A phenylalanine on a loop, flanked by alanine and glycine, marks this site on the FeoA domain-containing protein from Actinomycetaceae. The binder is an antibody Fv. All structures and binding outcomes described here are computed, not measured.

Target sequence: MTATEMPLARARAGSLVELTNLHMPTTLRMQELGLRAGAHAAVAARGAFGGVVLNVAGSRLAVDRHSAQLITVRTLGDAA

Starting design: VH: EVQLVESGPSLVKPSQTLSLTCSVTGDSKTYVSLNWIRKFPGNKLEFMGYIDDDGDIVYKPSLKSRISITRDTSKNQYFLQLNSVTAEDTATYYCARYKLDEDTDIVTDAYWGQGTSVTVSS VL: DIQMTQTTSSLSASLGDGITISCRASQDVLNLLNWYQQKPDGTVKLLIYYASNLASGVPSRFSGSGSGTDYSLTISNLEQEDIATYFCQQYAGEPLTFGGGTKLEIK

Here is the predicted structure of the unmutated complex.
């Protein structure tokens, strides 16, 4: 079964995603949390200005809208 | 210096459409969000929606069915329409320009207009 | 929606005093929070951005602090011009939301 890839910016709050590609340099915070292709993250919220808030390894991370448009993901499932 | 001025009618009848204009002067900047915010009697503030420099629009979900935000970039003007108004839409309406850091989306600057008072009454 | 609570709706203080205004969020807002001053004439000015950074042109007697769900605005050495309503605003999650405001009076 093939999951549809999409920009992280389009991922729905409450979904669990796998990062498939990062088309931008990672920040130090992203590196510290292990955010790379293959990593798993929960989409905790949609940011107010088009970014995304992730839960990664028990920590919350705010991803700006431009980075969120340049990161692709596939949906792994749903949390409510 | 960025200045914002709201304009429009001060009295609107119920069931009509409220239309407001925000005129912006001063330096143009990228990574901006033009926000419409209203203050109700009792001093509660409500975000209504924004349009950013890419032309992307976000509405507060509770207003989405009756709100419209548009812009005229050549005149640096922004427009709010709120359909089917009731007395509960009586408020002071503000436009506010937020400047965002392009790498982080941190708001680093914000300018508000002085507001325009709108009463919805028969 | 993320609720922003300012439990103190008004307070009185004397010239030269220091005060602290609290703002609590219903969930972690990751320092994506601003403080605004609304003067009695209705004008609004940004005081603090990203929880703790002083906005341009704002006197250093204003400061912001906090993290997670608990944030504060501190005003030291109160002056007459500080008569205003102060409110916090988060932009961590849609929609943007504001605290209920705290009105400051100088006695």

Numbering is sequential along each chain; binder residues carry VH or VL, and unprefixed residues are the target's. At the start, both chains surround that phenylalanine, Phe49. VH aspartates pair with Arg65, while VL Leu30 lies against the strand residues Val53, Arg60 and Ala62.

The first design is VH Asp52Glu + VH Asp105Val. VH Asp52 forms a salt bridge with Arg65, while VH Asp105, in CDR-H3, rests against Asp64 and Arg65 and hydrogen-bonds to the latter's backbone. The predicted binding outlook is negative, and the start remains the running best. The variant cannot be placed reliably on the target. Valine removes a negative charge near Asp64, but losing the hydrogen bond may cost more.

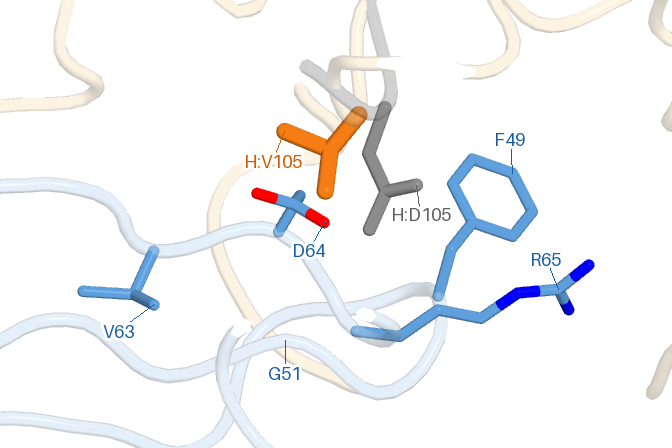
VH Asp105Val is overlaid on the earlier pose near Asp64 and Arg65, with the old side chain gray, the new one orange and target residues blue. Dashes in these pictures mark polar contacts in a single prediction; a bond that most other predictions lack is treated as absent in the text.

VH Tyr50Asp + VH Asp105Asn changes the same aspartate and a CDR-H2 tyrosine that touches Phe49 and hydrogen-bonds to the Ala48 backbone. The pair is expected to lower affinity and is dropped. No dependable binding geometry emerges, though trading an aromatic ring for a charge beside Phe49 is a plausible penalty.

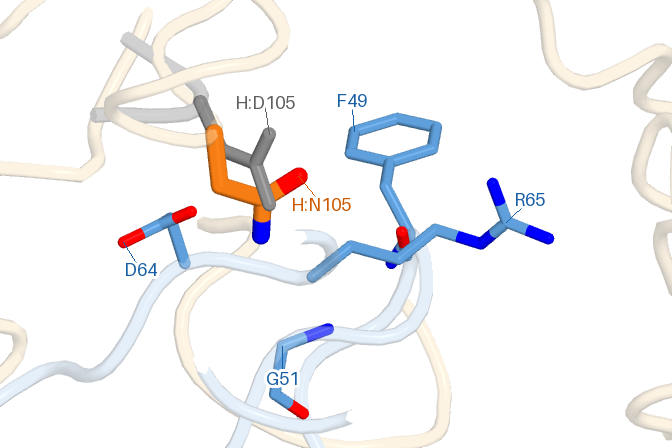
VH Asp105Asn is shown with Phe49, Gly51, Asp64 and Arg65.

VH Asp52Gln + VL Pro95Ser replaces a salt-bridge partner of Arg65 and a CDR-L3 proline with no lasting target contact. The modelled effect on binding is favorable, making this the running best. VH Gln52 lies against Phe49 and Arg65, while VL Ser95 stays off the target. The VH Tyr50 hydrogen bond moves to the Phe49 backbone, VL Gly93 gains a backbone bond with Ala48, and VH Tyr98 loses its packing against Phe49. Packing may matter more than charge at VH 52, or removing proline may let CDR-L3 settle differently.

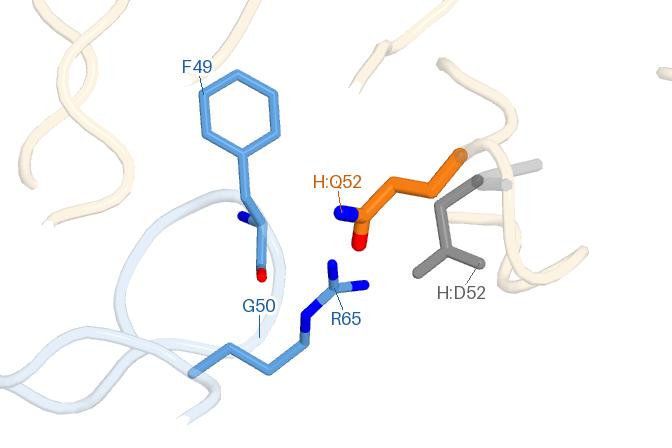
VH Asp52Gln appears beside Phe49, Gly50 and Arg65.

In VH Tyr50Phe + VH Thr104Ile + VH Asp105Asn, the outgoing tyrosine and aspartate bond to the backbones of Phe49 and Arg65 respectively, and the threonine grazes Asp64. As modelled, this variant may well bind far less tightly than the running best. Its placement is uncertain. The edits largely preserve shape, but deleting the tyrosine hydroxyl and turning a carboxylate into an amide could undermine both bonds.

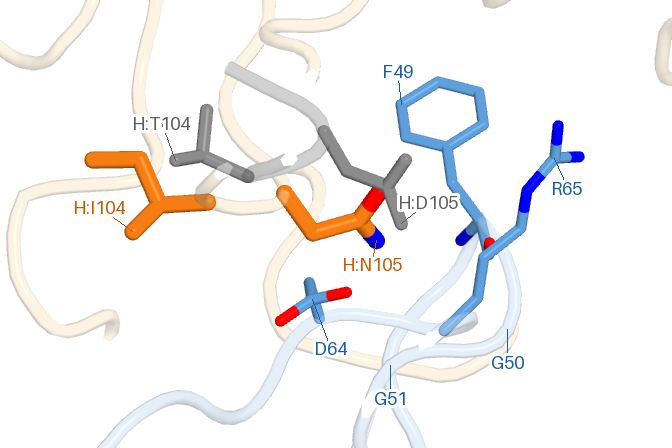
VH Asp105Asn + VH Thr104Ile is drawn with Phe49, Gly51, Asp64 and Arg65.

VH Gln52Leu + VL Leu30Val + VL Ala92Val spans both chains. The glutamine contacts Phe49 and Arg65, the CDR-L1 leucine meets Arg60 and Ala62, and the alanine skims Arg46 through Ala48 and Val53. The computed binding outlook is strongly positive, and all three edits carry forward. The Fv shifts: VH Leu52 rests on Arg65, VL Val30 fits against Ala44, Ala45, Val53 and Arg60, and VL Val92 makes only light contact. VH Tyr50 bonds to Ala48 again, VH Tyr98 returns to Phe49, VH Asp103 reaches Thr27, and the charge of VH Asp105 moves away from Asp64. A compact valine may seat better on the strands, although no edit is isolated.

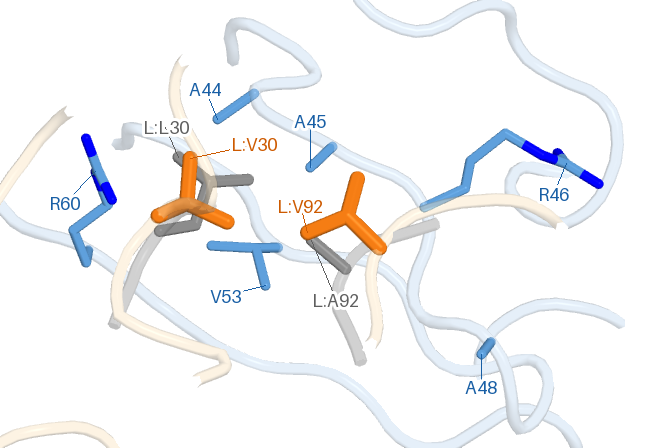
VL Leu30Val + VL Ala92Val is shown near Ala44, Ala45, Arg46, Val53 and Arg60, with the old binder overlaid on the new pose.

VH Tyr50Asn + VH Asp105Gly removes a ring lying against Ala48 and Phe49 and a side chain touching Gly51, Asp64 and Arg65. These edits are expected to lower affinity sharply. The binder moves, with VH Asn50 keeping the Ala48 hydrogen bond but not the packing, and VH Gly105 only brushing Asp64. VH Asp103 and VH Thr104 also lose contacts, suggesting that the aspartate helps hold this stretch of CDR-H3 in place.

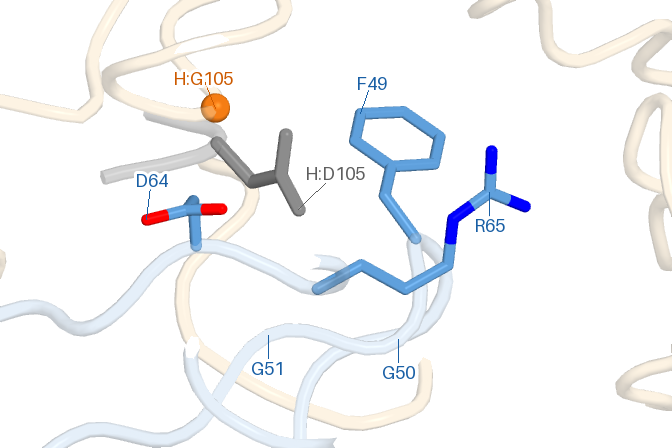
VH Asp105Gly appears with Phe49, Gly51, Asp64 and Arg65.

VH Asp105Glu + VL Val30Ile adds a carbon both to the aspartate at the Arg65 backbone and to the valine against Ala44, Ala45, Val53 and Arg60. The predicted effect on binding is strongly unfavorable. There is no trustworthy complex to inspect, but either spot may be too snug for a longer side chain.

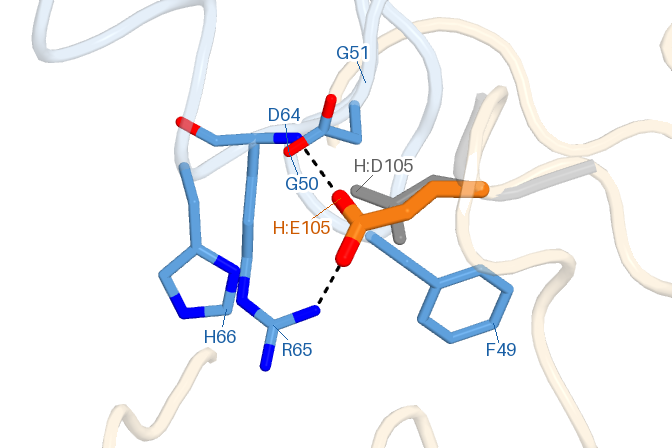
VH Asp105Glu is drawn near Gly51, Asp64, Arg65 and His66.

VH Ile106Leu + VL Gly93Tyr alters an isoleucine on Ala62 and a glycine whose backbone bonds to that of Arg46. By prediction, the variant may well bind less tightly than the running best. Both contacts survive and the tyrosine adds packing against Arg46, but VL Asp28 loses a salt bridge with Arg60, and VH Asp105 leaves Gly51 and nears the charge of Asp64. The added bulk may unsettle contacts elsewhere.

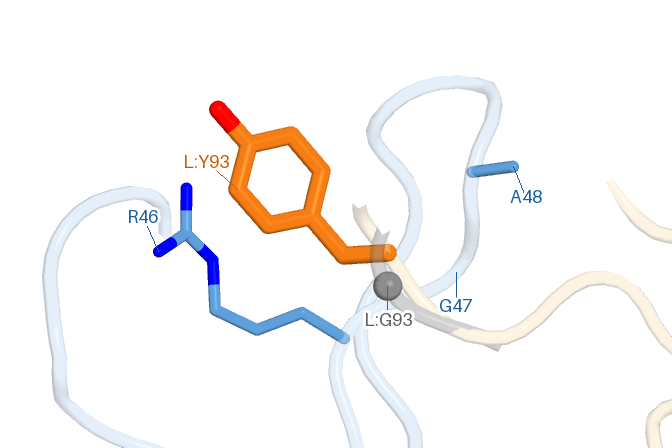
VL Gly93Tyr is shown beside Arg46, Gly47 and Ala48.

VH Ser33Ala + VL Leu32Phe changes residues touching Phe49 and Val53 respectively. The modelled binding outlook is neutral, so the running best stands. VH Ala33 still meets Phe49, and VL Phe32 spreads over Gly47, Val53 and Ala62. VH Asp105 exchanges packing on Gly51 for a hydrogen bond to its backbone and approaches the Asp64 charge. Both edits appear tolerated, unless their effects cancel.

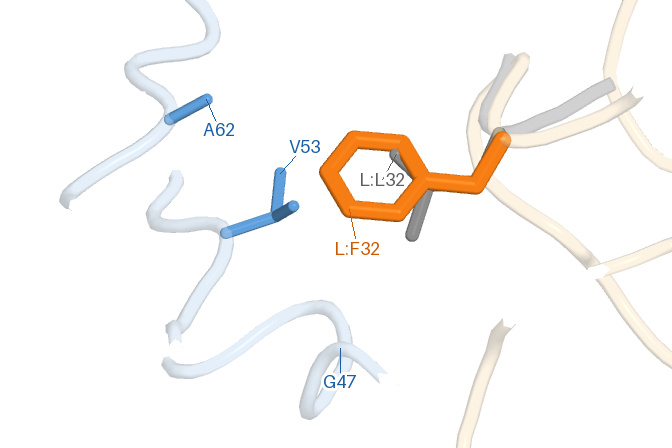
VL Leu32Phe appears with Gly47, Val53 and Ala62.

VH Leu100Met + VL Ser95Thr + VL Leu96Trp replaces a serine clear of the target and leucines bordering Phe49, the VL one also touching Ala48. Affinity is expected to fall steeply. Methionine and tryptophan keep those contacts and threonine adds none, but VH Tyr98 comes off Phe49 and VH Asp54 loses its salt bridge with Arg65. The large indole may crowd the pocket around Phe49.

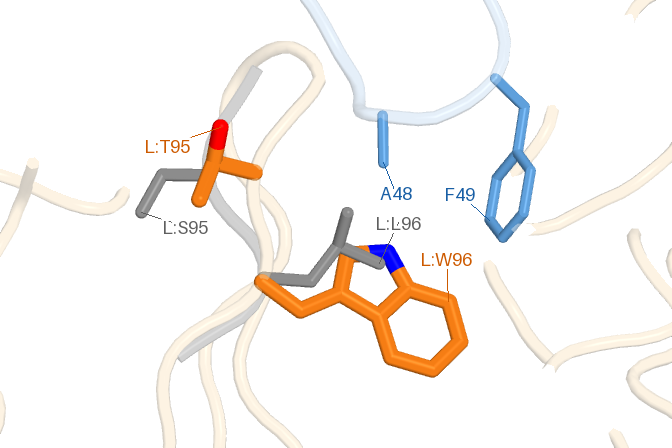
VL Leu96Trp + VL Ser95Thr is drawn with Ala48 and Phe49.

VH Tyr98Arg + VH Asp105Glu exchanges a ring next to Phe49 and the aspartate bonded to the Arg65 backbone. The computed effect on binding is highly unfavorable. No reliable arrangement is found; a charge beside Phe49 and a carboxylate that overshoots its partner are both possible causes.

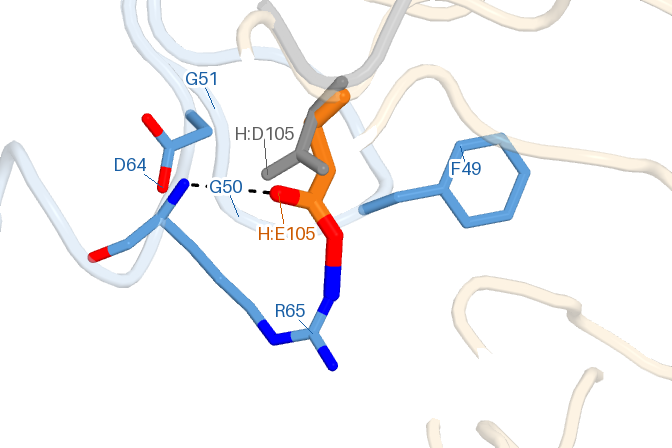
VH Asp105Glu is shown among Phe49, Gly50, Gly51, Asp64 and Arg65.

VH Thr104Ile + VH Asp105Tyr + VL Val92Trp enlarges the threonine on Ala62, the aspartate against Gly51, Asp64 and Arg65, and a valine skimming Ala45, Arg46 and Ala48. On prediction, this variant may well bind much less tightly than the running best. Its contacts cannot be assigned with confidence, but so much added bulk could keep the Fv from seating.

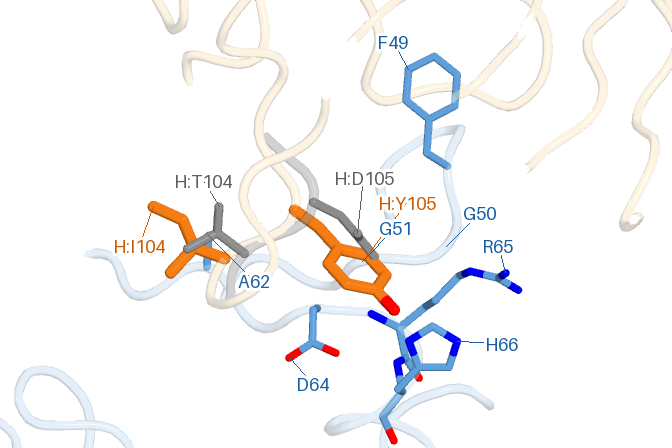
VH Asp105Tyr + VH Thr104Ile is overlaid on the earlier pose near Gly51, Ala62, Asp64 and Arg65.

VH Val58Asn + VH Glu102Arg involves a CDR-H2 valine with no persistent contact and a CDR-H3 glutamate that grazes Asp64. The predicted binding outlook is positive, and this becomes the running best. VH Asn58 stays clear of the target and VH Arg102 only brushes Asp64 and His66, but VH Tyr31 now lies against Arg65 and His66 and hydrogen-bonds to Arg65. Reversing a charge in an acidic loop near Asp64 may ease repulsion, though the edits' shares are unknown.

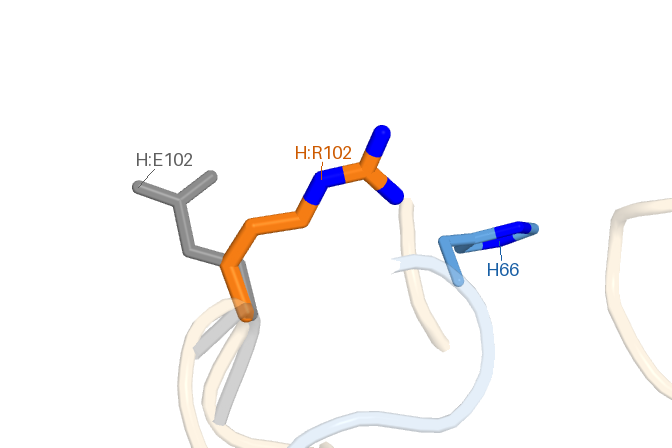
VH Glu102Arg appears beside His66.

In VH Tyr98Arg + VH Val107Ile + VL Gly93Leu, the outgoing tyrosine now only skims Phe49, the valine presses against it, and the glycine grazes Ala48. The combination is expected to lower affinity. VH Arg98 finds no stable partner, VH Ile107 keeps Phe49, and VL Leu93 rests on Arg46 with backbone bonds to Arg46 and Ala48. VL Leu96, however, loses Phe49, which may outweigh those gains.

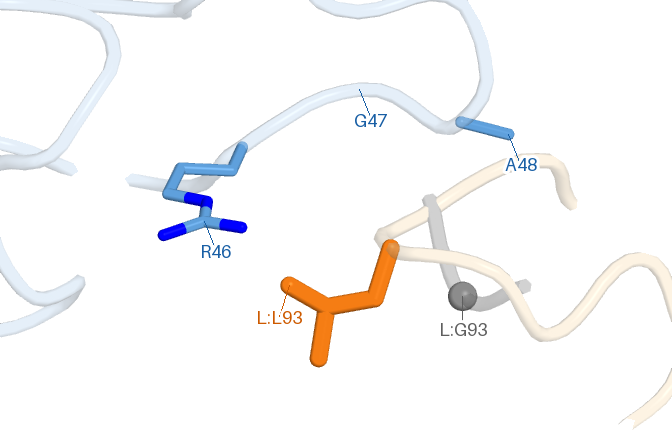
VL Gly93Leu is drawn with Arg46, Gly47 and Ala48.

VH Leu52Ser + VH Thr104Lys replaces the leucine on Arg65 and the threonine on Ala62. The modelled effect on binding is very unfavorable. The lysine still meets Ala62, but the serine makes no lasting contact. VH Tyr31 and VH Asp105 lose hydrogen bonds to Arg65 and Gly51 respectively, and VH Asp103 leaves Thr27. Serine is probably too short to support Arg65, and lysine may disturb CDR-H3.

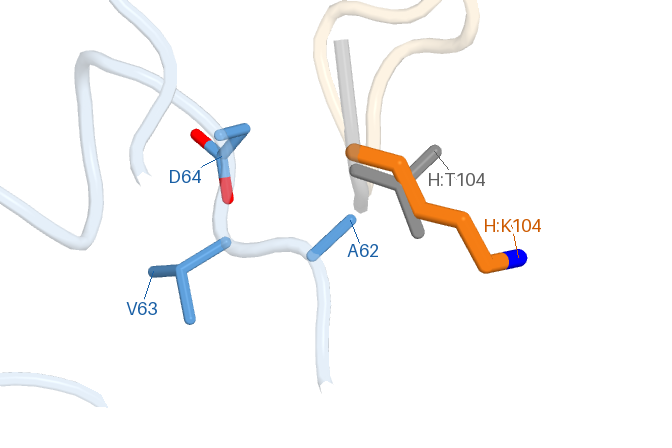
VH Thr104Lys is shown near Ala62, Val63 and Asp64.

VH Leu100Phe + VL Asp28Thr changes a leucine against Phe49 and an aspartate lightly touching Arg60. As computed, the variant may well bind far less tightly than the running best. VH Phe100 retains Phe49, VL Thr28 sits off the target, and VH Tyr31 loses its hold on Arg65 and His66. The rigid ring may displace its neighbours, and losing a negative charge near Arg60 may add to the cost.

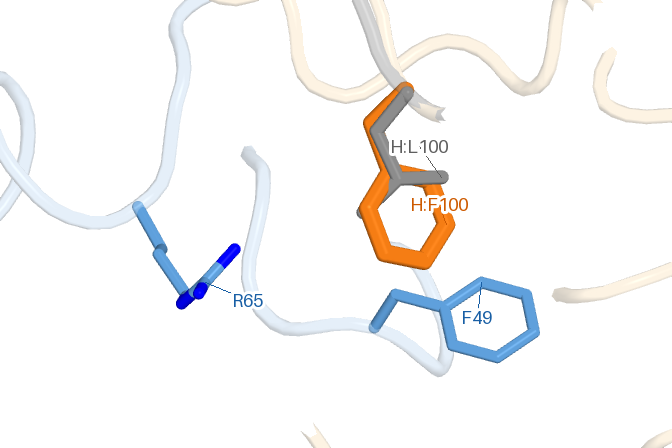
VH Leu100Phe appears with Phe49 and Arg65.

The best design overall is the start with VH Asp52Leu + VH Val58Asn + VH Glu102Arg + VL Leu30Val + VL Ala92Val + VL Pro95Ser. It is predicted to bind far better than the start, and its interface is modelled with confidence.

Final design: VH: EVQLVESGPSLVKPSQTLSLTCSVTGDSKTYVSLNWIRKFPGNKLEFMGYILDDGDINYKPSLKSRISITRDTSKNQYFLQLNSVTAEDTATYYCARYKLDRDTDIVTDAYWGQGTSVTVSS VL: DIQMTQTTSSLSASLGDGITISCRASQDVVNLLNWYQQKPDGTVKLLIYYASNLASGVPSRFSGSGSGTDYSLTISNLEQEDIATYFCQQYVGESLTFGGGTKLEIK

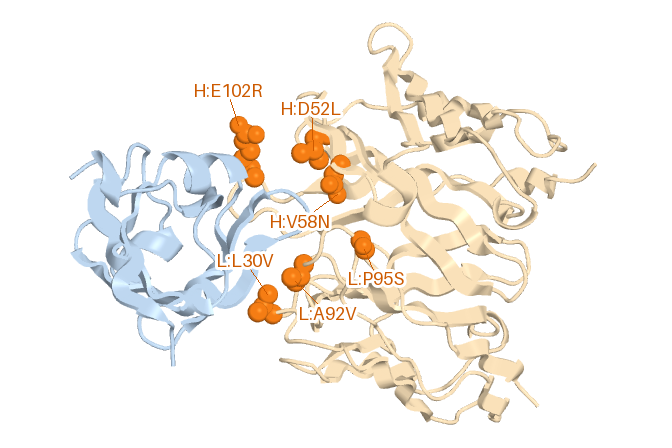
The whole final complex is shown with the target pale blue, the binder pale orange and side chains that differ from the start as orange spheres.

The predictions favor a close, uncharged pocket around Phe49, built from VH Ser33, VH Tyr50, VH Leu100, VH Val107, VL Tyr91 and VL Leu96. Arg65 is best served by mixed chemistry: salt bridges from VH Asp53, VH Asp54 and VH Asp105, with packing from VH Leu52 and VH Tyr31. The short carboxylate of VH Asp105 also bonds to the Gly51 and Arg65 backbones, and every design replacing it is predicted to bind worse, despite its nearness to Asp64. Along the strands, the favored design uses aliphatic side chains at VL Val30, VL Leu32 and VH Ile106, with VH Thr104 on Ala62 and a positive VH Arg102 near Asp64.

Because every design combines edits, advice on single positions is inference. With that limit, the predictions argue against replacing VH Asp105 or VH Tyr50, reshaping the leucines around Phe49, placing arginine at VH 98 or serine at VH 52, and adding bulk at VL 93 or VH 104.